Substitutions in a nanobody against a bacterial glycosyl hydrolase family 32 protein

The target was a bacterial protein annotated as containing a glycosyl hydrolase family 32 N-terminal domain, and the sequence used may be just one domain. The site was a patch of strands and adjoining loops. The binder was a 122-residue nanobody (VHH), numbered sequentially along its chain, as was the target.

Target sequence: MISWARYEGNPVVKVRPGGYDAEFCSDGKVFRDGDHWVMIYFGVGQGGAHIMAAFSRDLLHWTSHPEPLYKAGGHPRGLDKTYAHKVSLVYDPARDTLFMYYCAVGDQGRGICLLTDKPVPALHGGP

Starting nanobody: QVQLQESGGGLVQAGGSLRLSCAASGNFSGVVEMGWYRQAPGKEREFVAGIVSRFFRIYADSVKGRFTISRDNAKNTVYLQMNSLKPEDTAVYYCAVDPFPEDSPNEVAIYWGQGTQVTVSS

Computed backbone of the complex, before any changes:
Amino acid sequence: MISWARYEGNPVVKVRPGGYDAEFCSDGKVFRDGDHWVMIYFGVGQGGAHIMAAFSRDLLHWTSHPEPLYKAGGHPRGLDKTYAHKVSLVYDPARDTLFMYYCAVGDQGRGICLLTDKPVPALHGGP
Amino acid sequence: QVQLQESGGGLVQAGGSLRLSCAASGNFSGVVEMGWYRQAPGKEREFVAGIVSRFFRIYADSVKGRFTISRDNAKNTVYLQMNSLKPEDTAVYYCAVDPFPEDSPNEVAIYWGQGTQVTVSS
């Protein structure tokens, strides 16, 4: 059995009245970026679920960016009209590209969408 | 400490373009965001665009699709390319470096440039 210690400063990311995470913050995923840490989470507020970021130097104290990384409704076909949330990330060093998969919810249902931080070159065809 | 030198502001007609530059020098350890804010007369200073972490570029809704932020890491310089300018974009534009303070508001402050005036005539 693993024994856990509880951090006294919980919750490490709190809702912000009037913001894009005013109702709740959820599903934090953390990675290192140089000399600081990034948490990607989703916030609920302003009529949807949005992909948010917070930053820390010590993994304990976090500051959330006031603007979302990506707002619900950004997909031109309405795939994420209501929610853009539940992010899964991978950094591909061969392409130097961050792949951000997220659950998209719109009027026609839900699915998994992808955003990347830069255009992905076309894959070569064939087996 | 960080020192910021802005350039590229000026007077331009609506529909025109400008490119702002912000050269940064000093200790960049722990810097999370580099970007631009603006303040029009009689208004609060507002966020325009930022490069947050090495992966993320964030834009205010009012400028998305018209402004592009970029960074030259070799020169420690951040650029704001402003296209399709409107009279509503008239403001003093400030370069900002934000280490995102973790404690009281008196410990670490955003480092600001002196500002550069952008005036868009109709």
């Amino acid at each position: 059995m693993i024994s856990w210690a509880r951090y006294e400063g919980n919750p490490v990311v709190k809702v912000r009245p009037g913001g894009y995470d005013a109702e709740f913050c959820s599903d934090g995923k953390v990675f290192r970026d140089g000399d600081h840490w990034v948490m990607i989470y989703f916030g609920v507020g302003q009529g949807g679920a949005h992909i948010m970021a917070a930053f820390s130097r010590d993994l304990l104290h976090w500051t959330s960016h006031p603007e979302p990384l990506y707002k619900a409704g950004g997909h031109p076909r309405g795939l994420d009209k209501t929610y853009a949330h539940k992010v899964s990330l991978v950094y591909d060093p061969a392409r130097d590209t961050l792949f951000m998969y997220y659950c998209a919810v719109g009027d026609q249902g839900r699915g998994i969408c992808l955003l990347t931080d830069k255009p992905v070159p076309a894959l070569h065809g064939g087996p | 400490q960080v020192q910021l030198q802005e350039s590229g502001g000026g007077l331009v007609q609506a529909g025109g373009s400008l490119r702002l530059s912000c050269a940064a020098s000093g200790n960049f350890s722990g810097v999370v965001e580099m970007g631009w804010y603006r303040q029009a007369p009689g208004k609060e200073r507002e966020f325009v665009a930022g490069i947050v972490s090495r992966f993320f570029r964030i834009y205010a809704d009012s400028v998305k699709g018209r402004f592009t932020i970029s960074r030259d890491n070799a020169k420690n310089t951040v650029y704001l390319q402003m296209n399709s300018l409107k009279p509503e974009d008239t403001a003093v534009y400030y370069c900002a470096v934000d280490p995102f303070p973790e404690d009281s508001p008196n410990e670490v402050a955003i480092y600001w440039g002196q500002g550069t005036q952008v005036t868009v005539s109709s």

All structures and outcomes here were computed, with predictions standing in for any assay.

In the starting model, the binder's CDR2 laid F55 and F56 against a hydrophobic surface that included target F31, I40 and L98, while binder S53 and R54 engaged target D33. Binder E33 in CDR1 hydrogen bonded to target H65, and framework D61 paired with target K71. Each variant was compared with its parent, the best design up to that point.

Predicted binding after R to G at position 54, F to L at 56 and P to N at 101 deteriorated sharply. Binder R54 had formed salt bridges with target D33 and D96, F56 had rested against target F31, I40, L69 and L98, and P101 had only grazed target T63. The variant could not be placed reliably. Losing both the charge pairing and the aromatic ring was a plausible cause.

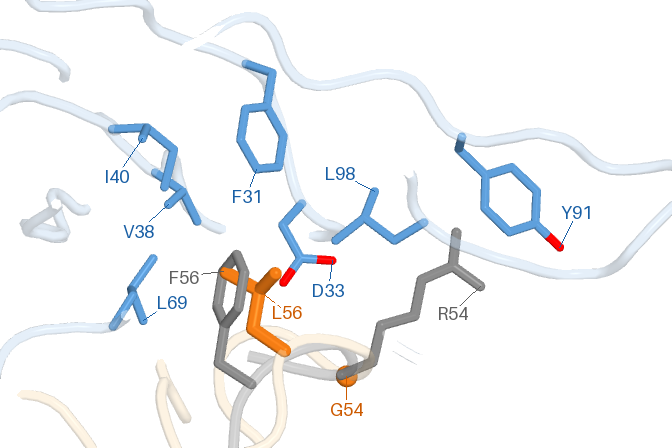
F to L at 56 and R to G at 54 near target F31, D33, I40 and L98, with old side chains gray, new ones orange and target residues blue. Throughout, dashed lines are the polar contacts of just the one model drawn; the text follows the consensus of the predictions, so the two can differ.

With S to D at position 29, V to K at 31 and S to T at 53, predicted binding weakened. Binder S29 and V31 had lain at the rim, brushing target D35 and H36, and S53 had hydrogen bonded to target D33. The new placement was uncertain. An aspartate near target D35 might have been repelled, but no substitution was tested alone.

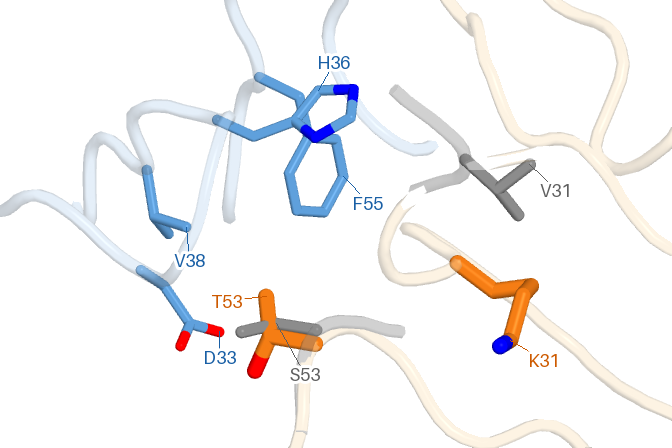
S to T at 53 and V to K at 31, with target D33, H36, V38 and F55.

V to T at position 32 and D to E at 103, when placed in the parent, shifted predicted binding unfavorably. Binder V32 had leaned on target F55, while D103 had no lasting contact. No dependable model emerged. Threonine swaps one of valine's methyl groups for a hydroxyl, which probably suited that aromatic neighbor less well.

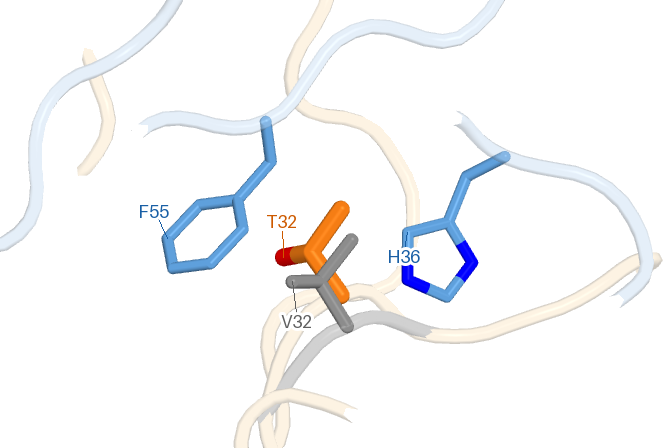
V to T at 32, with target H36 and F55.

Modelled binding after S to H at position 53, F to Y at 56 and F to I at 100 deteriorated greatly, and the binder's position became unclear. Histidine added bulk where serine had met target D33, tyrosine brought a hydroxyl to the hydrophobic patch, and isoleucine replaced a CDR3 ring that had touched target F55. Any of these could have contributed.

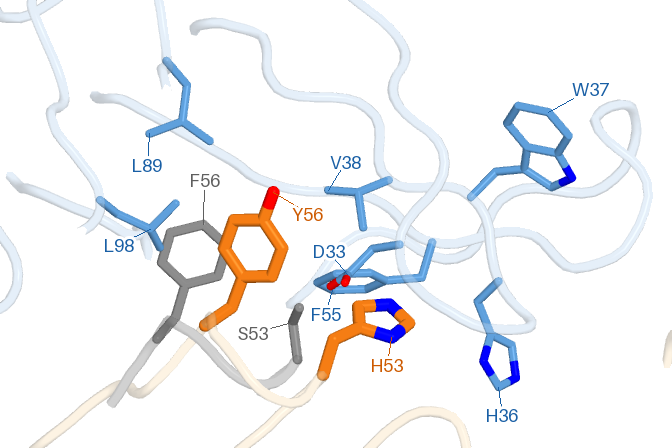
F to Y at 56 and S to H at 53, with target D33, H36, V38, F55 and L98.

With S to E at position 53, F to M at 56 and E to D at 102, computed binding weakened. Binder E102 had no regular partner, and the variant's contacts could not be established. Glutamate at 53 would have put a negative charge beside target D33, and flexible methionine may have filled the space of binder F56 poorly.

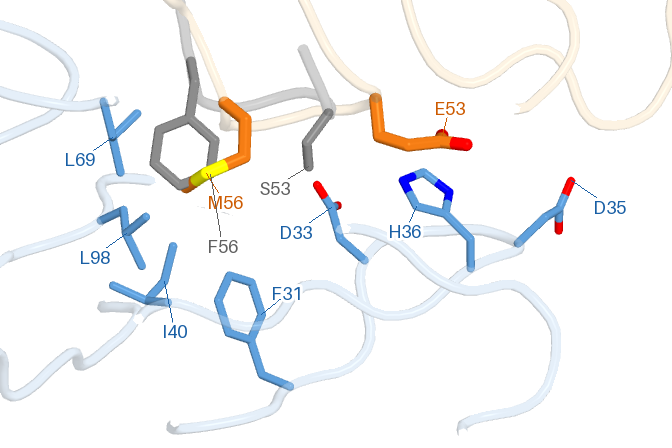
F to M at 56 and S to E at 53, with target F31, D33, I40, L69 and L98.

Placing G to R at position 30, S to T at 53 and F to L at 100 in the parent moved predicted binding unfavorably. Binder G30 had hydrogen bonded through its backbone to target D35, and S53 and F100 had met target D33 and F55. With no trustworthy placement the cause stayed open, though replacing glycine can restrict a loop's shape.

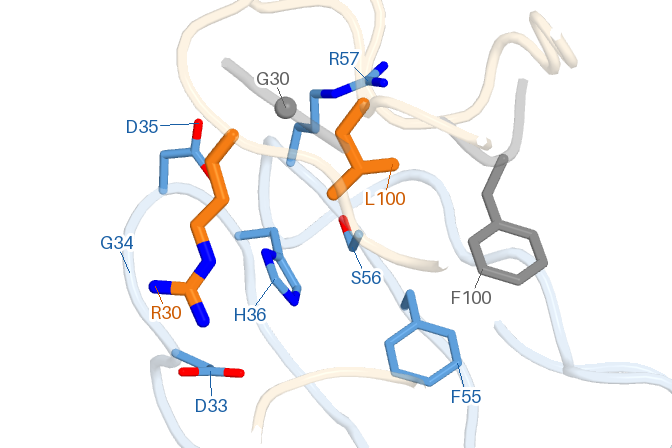
F to L at 100 and G to R at 30, with the variant laid onto the earlier design's pose near target D35, H36, F55 and R57.

Predicted binding after V to S at position 32, R to L at 54 and P to R at 99 deteriorated. Binder P99 had made no persistent contact, and the new complex was poorly defined. Serine offered target F55 less nonpolar surface than valine had, and leucine could not pair with target D33 or D96, so either might explain the loss.

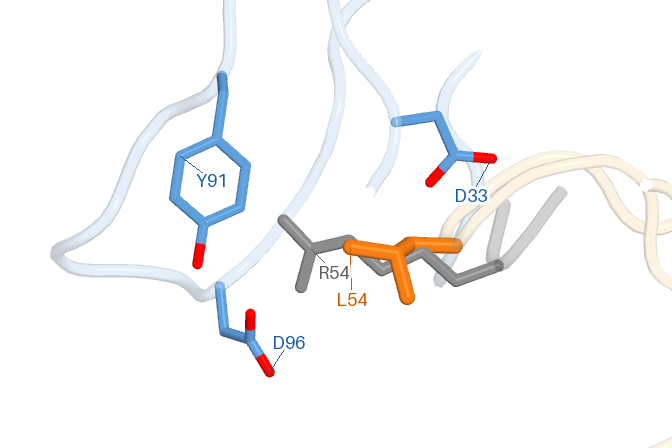
R to L at 54, with target D33, Y91 and D96.

With S to V at position 53 and P to N at 101, predicted binding held steady, and the parent was retained. Binder V53 gave up the hydrogen bond to target D33 but nestled against target H36, V38 and F55, apparently an even trade. Position 101 lost its faint touch on target T63, and binder R57 gained a hydrogen bond to the backbone of target D117. The tolerance of N101 suggested that positions 54 and 56 had driven the first variant's loss.

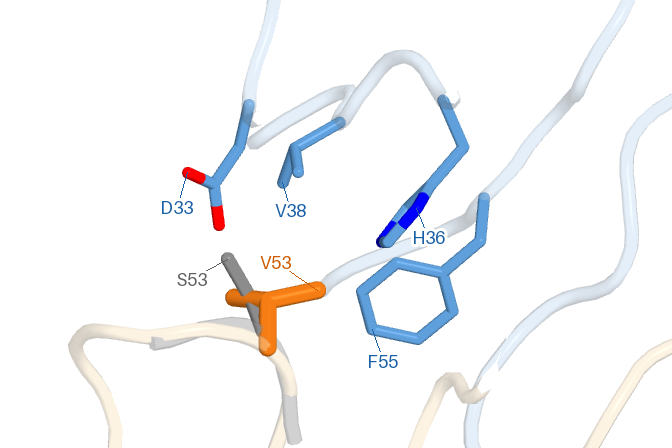
S to V at 53, with target D33, H36, V38 and F55.

S to N at position 29 and F to M at 56, introduced into the parent, shifted modelled binding very unfavorably and left no reliable placement. Binder S29 had only skimmed target D35, so the likelier cause was removing the F56 ring from target I40, L69 and L98. Leucine, tyrosine and methionine at 56 had all accompanied predicted losses, though always alongside other substitutions.

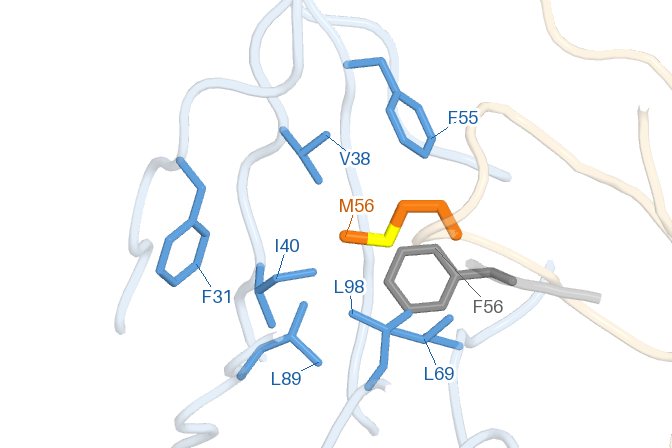
F to M at 56, with target F31, I40, L69 and L98.

Computed binding after R to F at position 54 and F to Y at 100 deteriorated severely, and the pose was again uncertain. Tyrosine kept the ring that had met target F55, but phenylalanine at 54 offered no charge to target D33 and D96. Like glycine and leucine there, it pointed to a need for arginine's positive group.

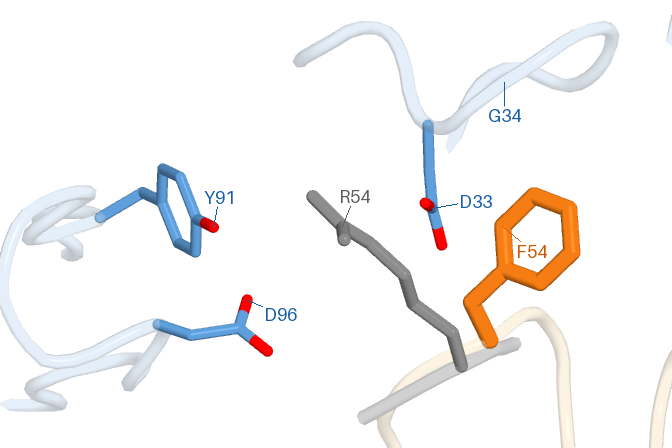
R to F at 54, with target D33, Y91 and D96.

With D to W at position 98 and D to H at 103, predicted binding improved, and this variant became the parent. Neither CDR3 aspartate had held a stable contact. Binder W98 made light contact with target H65, while H103 still had no partner. Added aromatic surface or reduced negative charge may have helped, but such sparse contacts did not settle it.

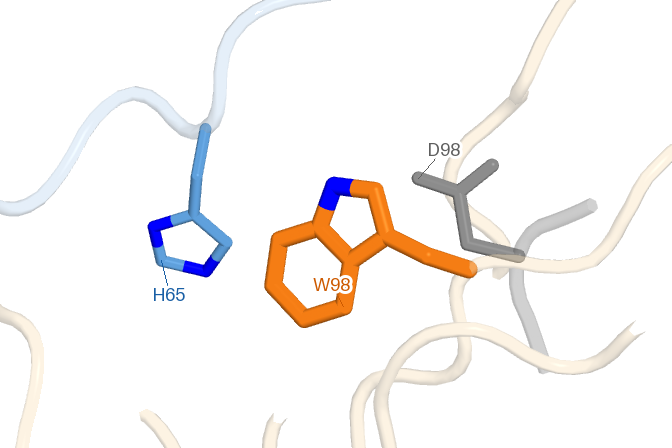
D to W at 98, with target H65.

E to S at position 33, S to G at 53 and V to A at 108, when placed in the new parent, shifted predicted binding favorably and were carried forward. Binder S33 kept the hydrogen bond to target H65 with a shorter side chain. Binder G53 and A108 only grazed target D33 and T63, where their predecessors had made firmer contact. Binder Y37 gained a hydrogen bond to target E67, and binder N106 reached target D58. The smaller side chains may together have let the surfaces settle closer.

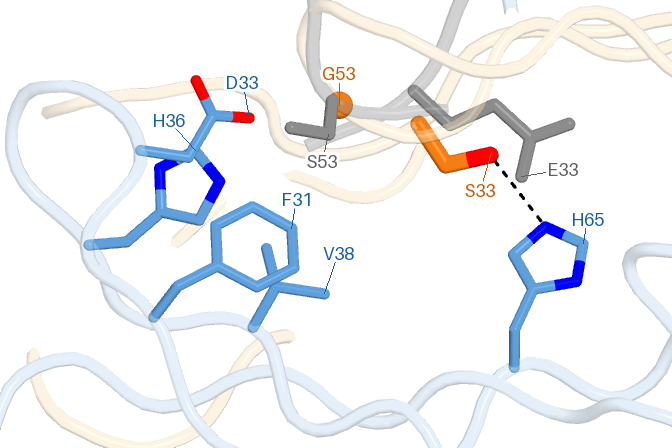
E to S at 33 and S to G at 53, with target D33, H36, V38 and H65.

Modelled binding after V to I at position 31 and N to D at 106 deteriorated. Position 31 had no consistent contact either way. Binder D106 lost asparagine's contact with target D58, possibly through charge repulsion. Binder V52 also left target L69, and new contacts from binder F55, F56 and P101 to target D33, F31 and T63 respectively did not appear to compensate.

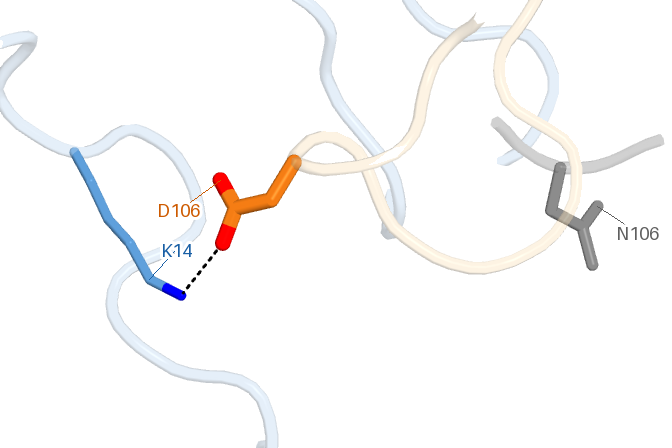
N to D at 106, with the old binder laid onto the new pose and target K14 drawn.

With F to S at position 100 and N to S at 106, predicted binding weakened greatly. In this parent, binder F100 had lain against target H36, S56 and R57, and N106 against target D58. Neither serine kept those contacts, the pose shifted, and binder V52 came away from target L69. The two small residues may have left CDR3 with too little support.

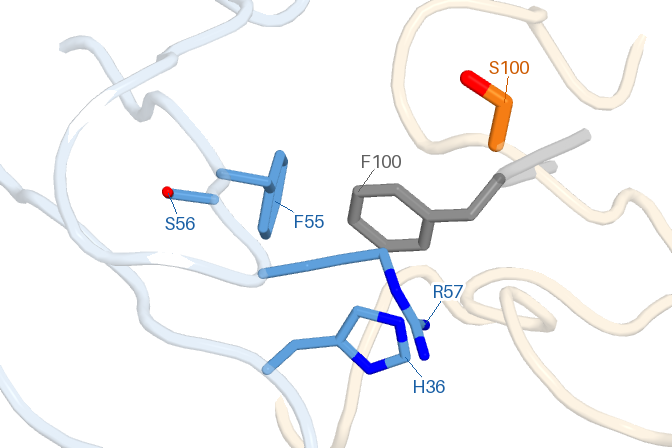
F to S at 100, with target H36, F55, S56 and R57.

F to H at position 100, N to D at 106 and A to T at 109, added to the same parent, moved predicted binding favorably, and the variant became the parent. Binder H100 lost phenylalanine's contacts, D106 left target D58 to brush target H61 and T63, and T109 made no lasting contact. Binder D61 regained its salt bridge with target K71, while binder S29 lost a hydrogen bond to target R57. These contacts explained the gain poorly. They did suggest that neither F100 nor N106 was indispensable, and that the effect of D106 depended on the accompanying substitutions.

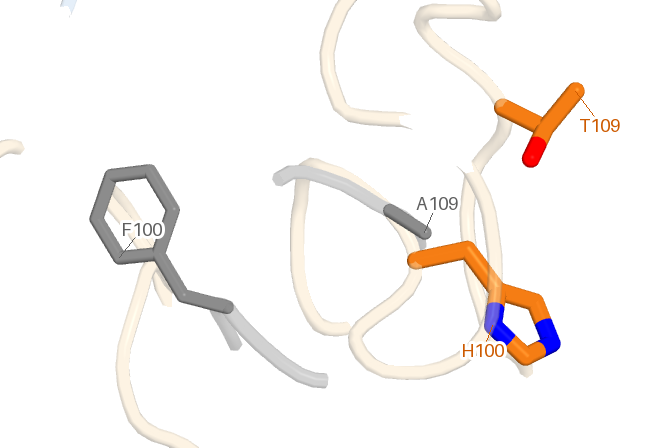
F to H at 100 and A to T at 109, with the old binder laid onto the new pose and no target residue close enough to draw.

Predicted binding after I to L at position 58, A to P at 108 and I to V at 110 deteriorated sharply. Binder L58 still met target L69, but P108 lost target T63 and V110 lost a slight touch on target P66. Binder W98 came off target F55 and T63, and V52 off target L69, although binder S29 and H100 gained hydrogen bonds to target R57. Proline's constrained backbone may have reshaped CDR3 and displaced the tryptophan.

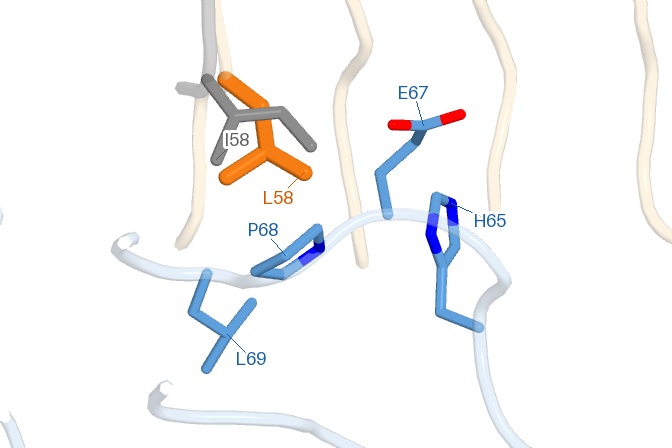
I to L at 58, with target H65, E67, P68 and L69.

With F to I at position 55 and A to V at 108, computed binding weakened greatly. Binder I55 kept target F31, D33 and L98 but no longer reached target Y91 or D117, while V108 still touched target T63. The pose shifted, separating binder V32, F56 and D61 from target H36, L98 and K71 respectively, despite new contacts from binder S29 and R54. Valine at 108 had been present in earlier parents, so the missing ring at 55 was the likelier cause.

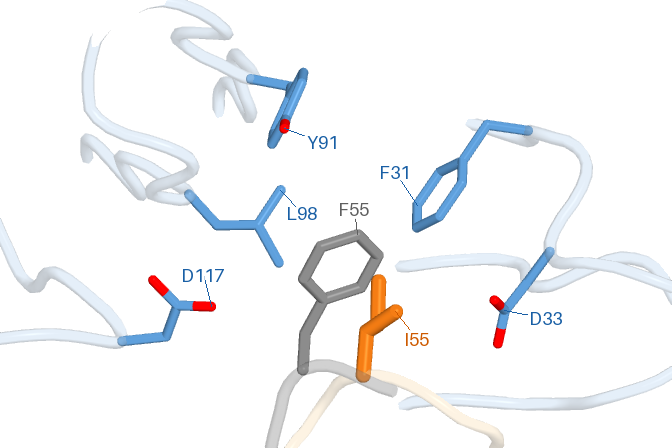
F to I at 55, with target F31, D33, Y91, L98 and D117.

The best design overall was the variant that introduced H100, D106 and T109, and it also inherited S33, G53, W98, H103 and A108. Its predicted binding was far better than that of the starting nanobody, and its interface was modelled with confidence.

Final nanobody: QVQLQESGGGLVQAGGSLRLSCAASGNFSGVVSMGWYRQAPGKEREFVAGIVGRFFRIYADSVKGRFTISRDNAKNTVYLQMNSLKPEDTAVYYCAVWPHPEHSPDEATIYWGQGTQVTVSS

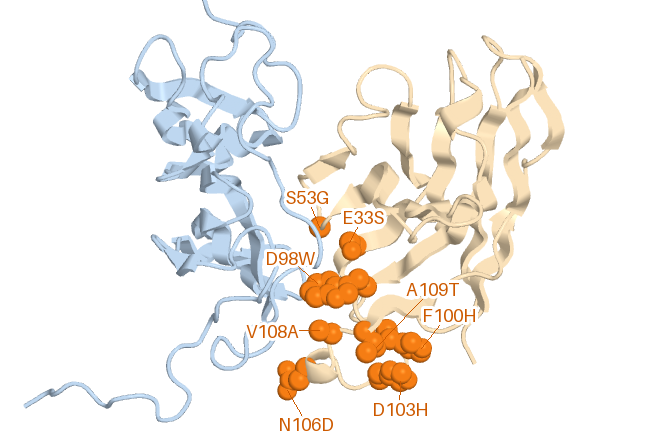
The whole final complex, with the target pale blue, the binder pale orange and side chains differing from the start as orange spheres.

The predictions favored an interface anchored by CDR2, with phenylalanines at binder 55 and 56 covering target F31, I40, L69, Y91 and L98. They also favored arginine at binder 54, although in the final model it met target D33 through its backbone and lay against target Y91, without the original salt bridges. Nonpolar V32, V52 and I58 on the binder covered target F55 and L69, and binder W98 spread over target F55 and T63 to P66. The preferred polar partners were binder S33 for target H65, Y37 for target E67 and D61 for target K71, with small residues at binder 53 and 108.

The predictions argued against replacing either CDR2 phenylalanine, removing the charge at binder 54, making 32 polar or putting proline at 108, while choices at 100 and 106 depended on context. Because every variant combined substitutions, each of these preferences remained an inference.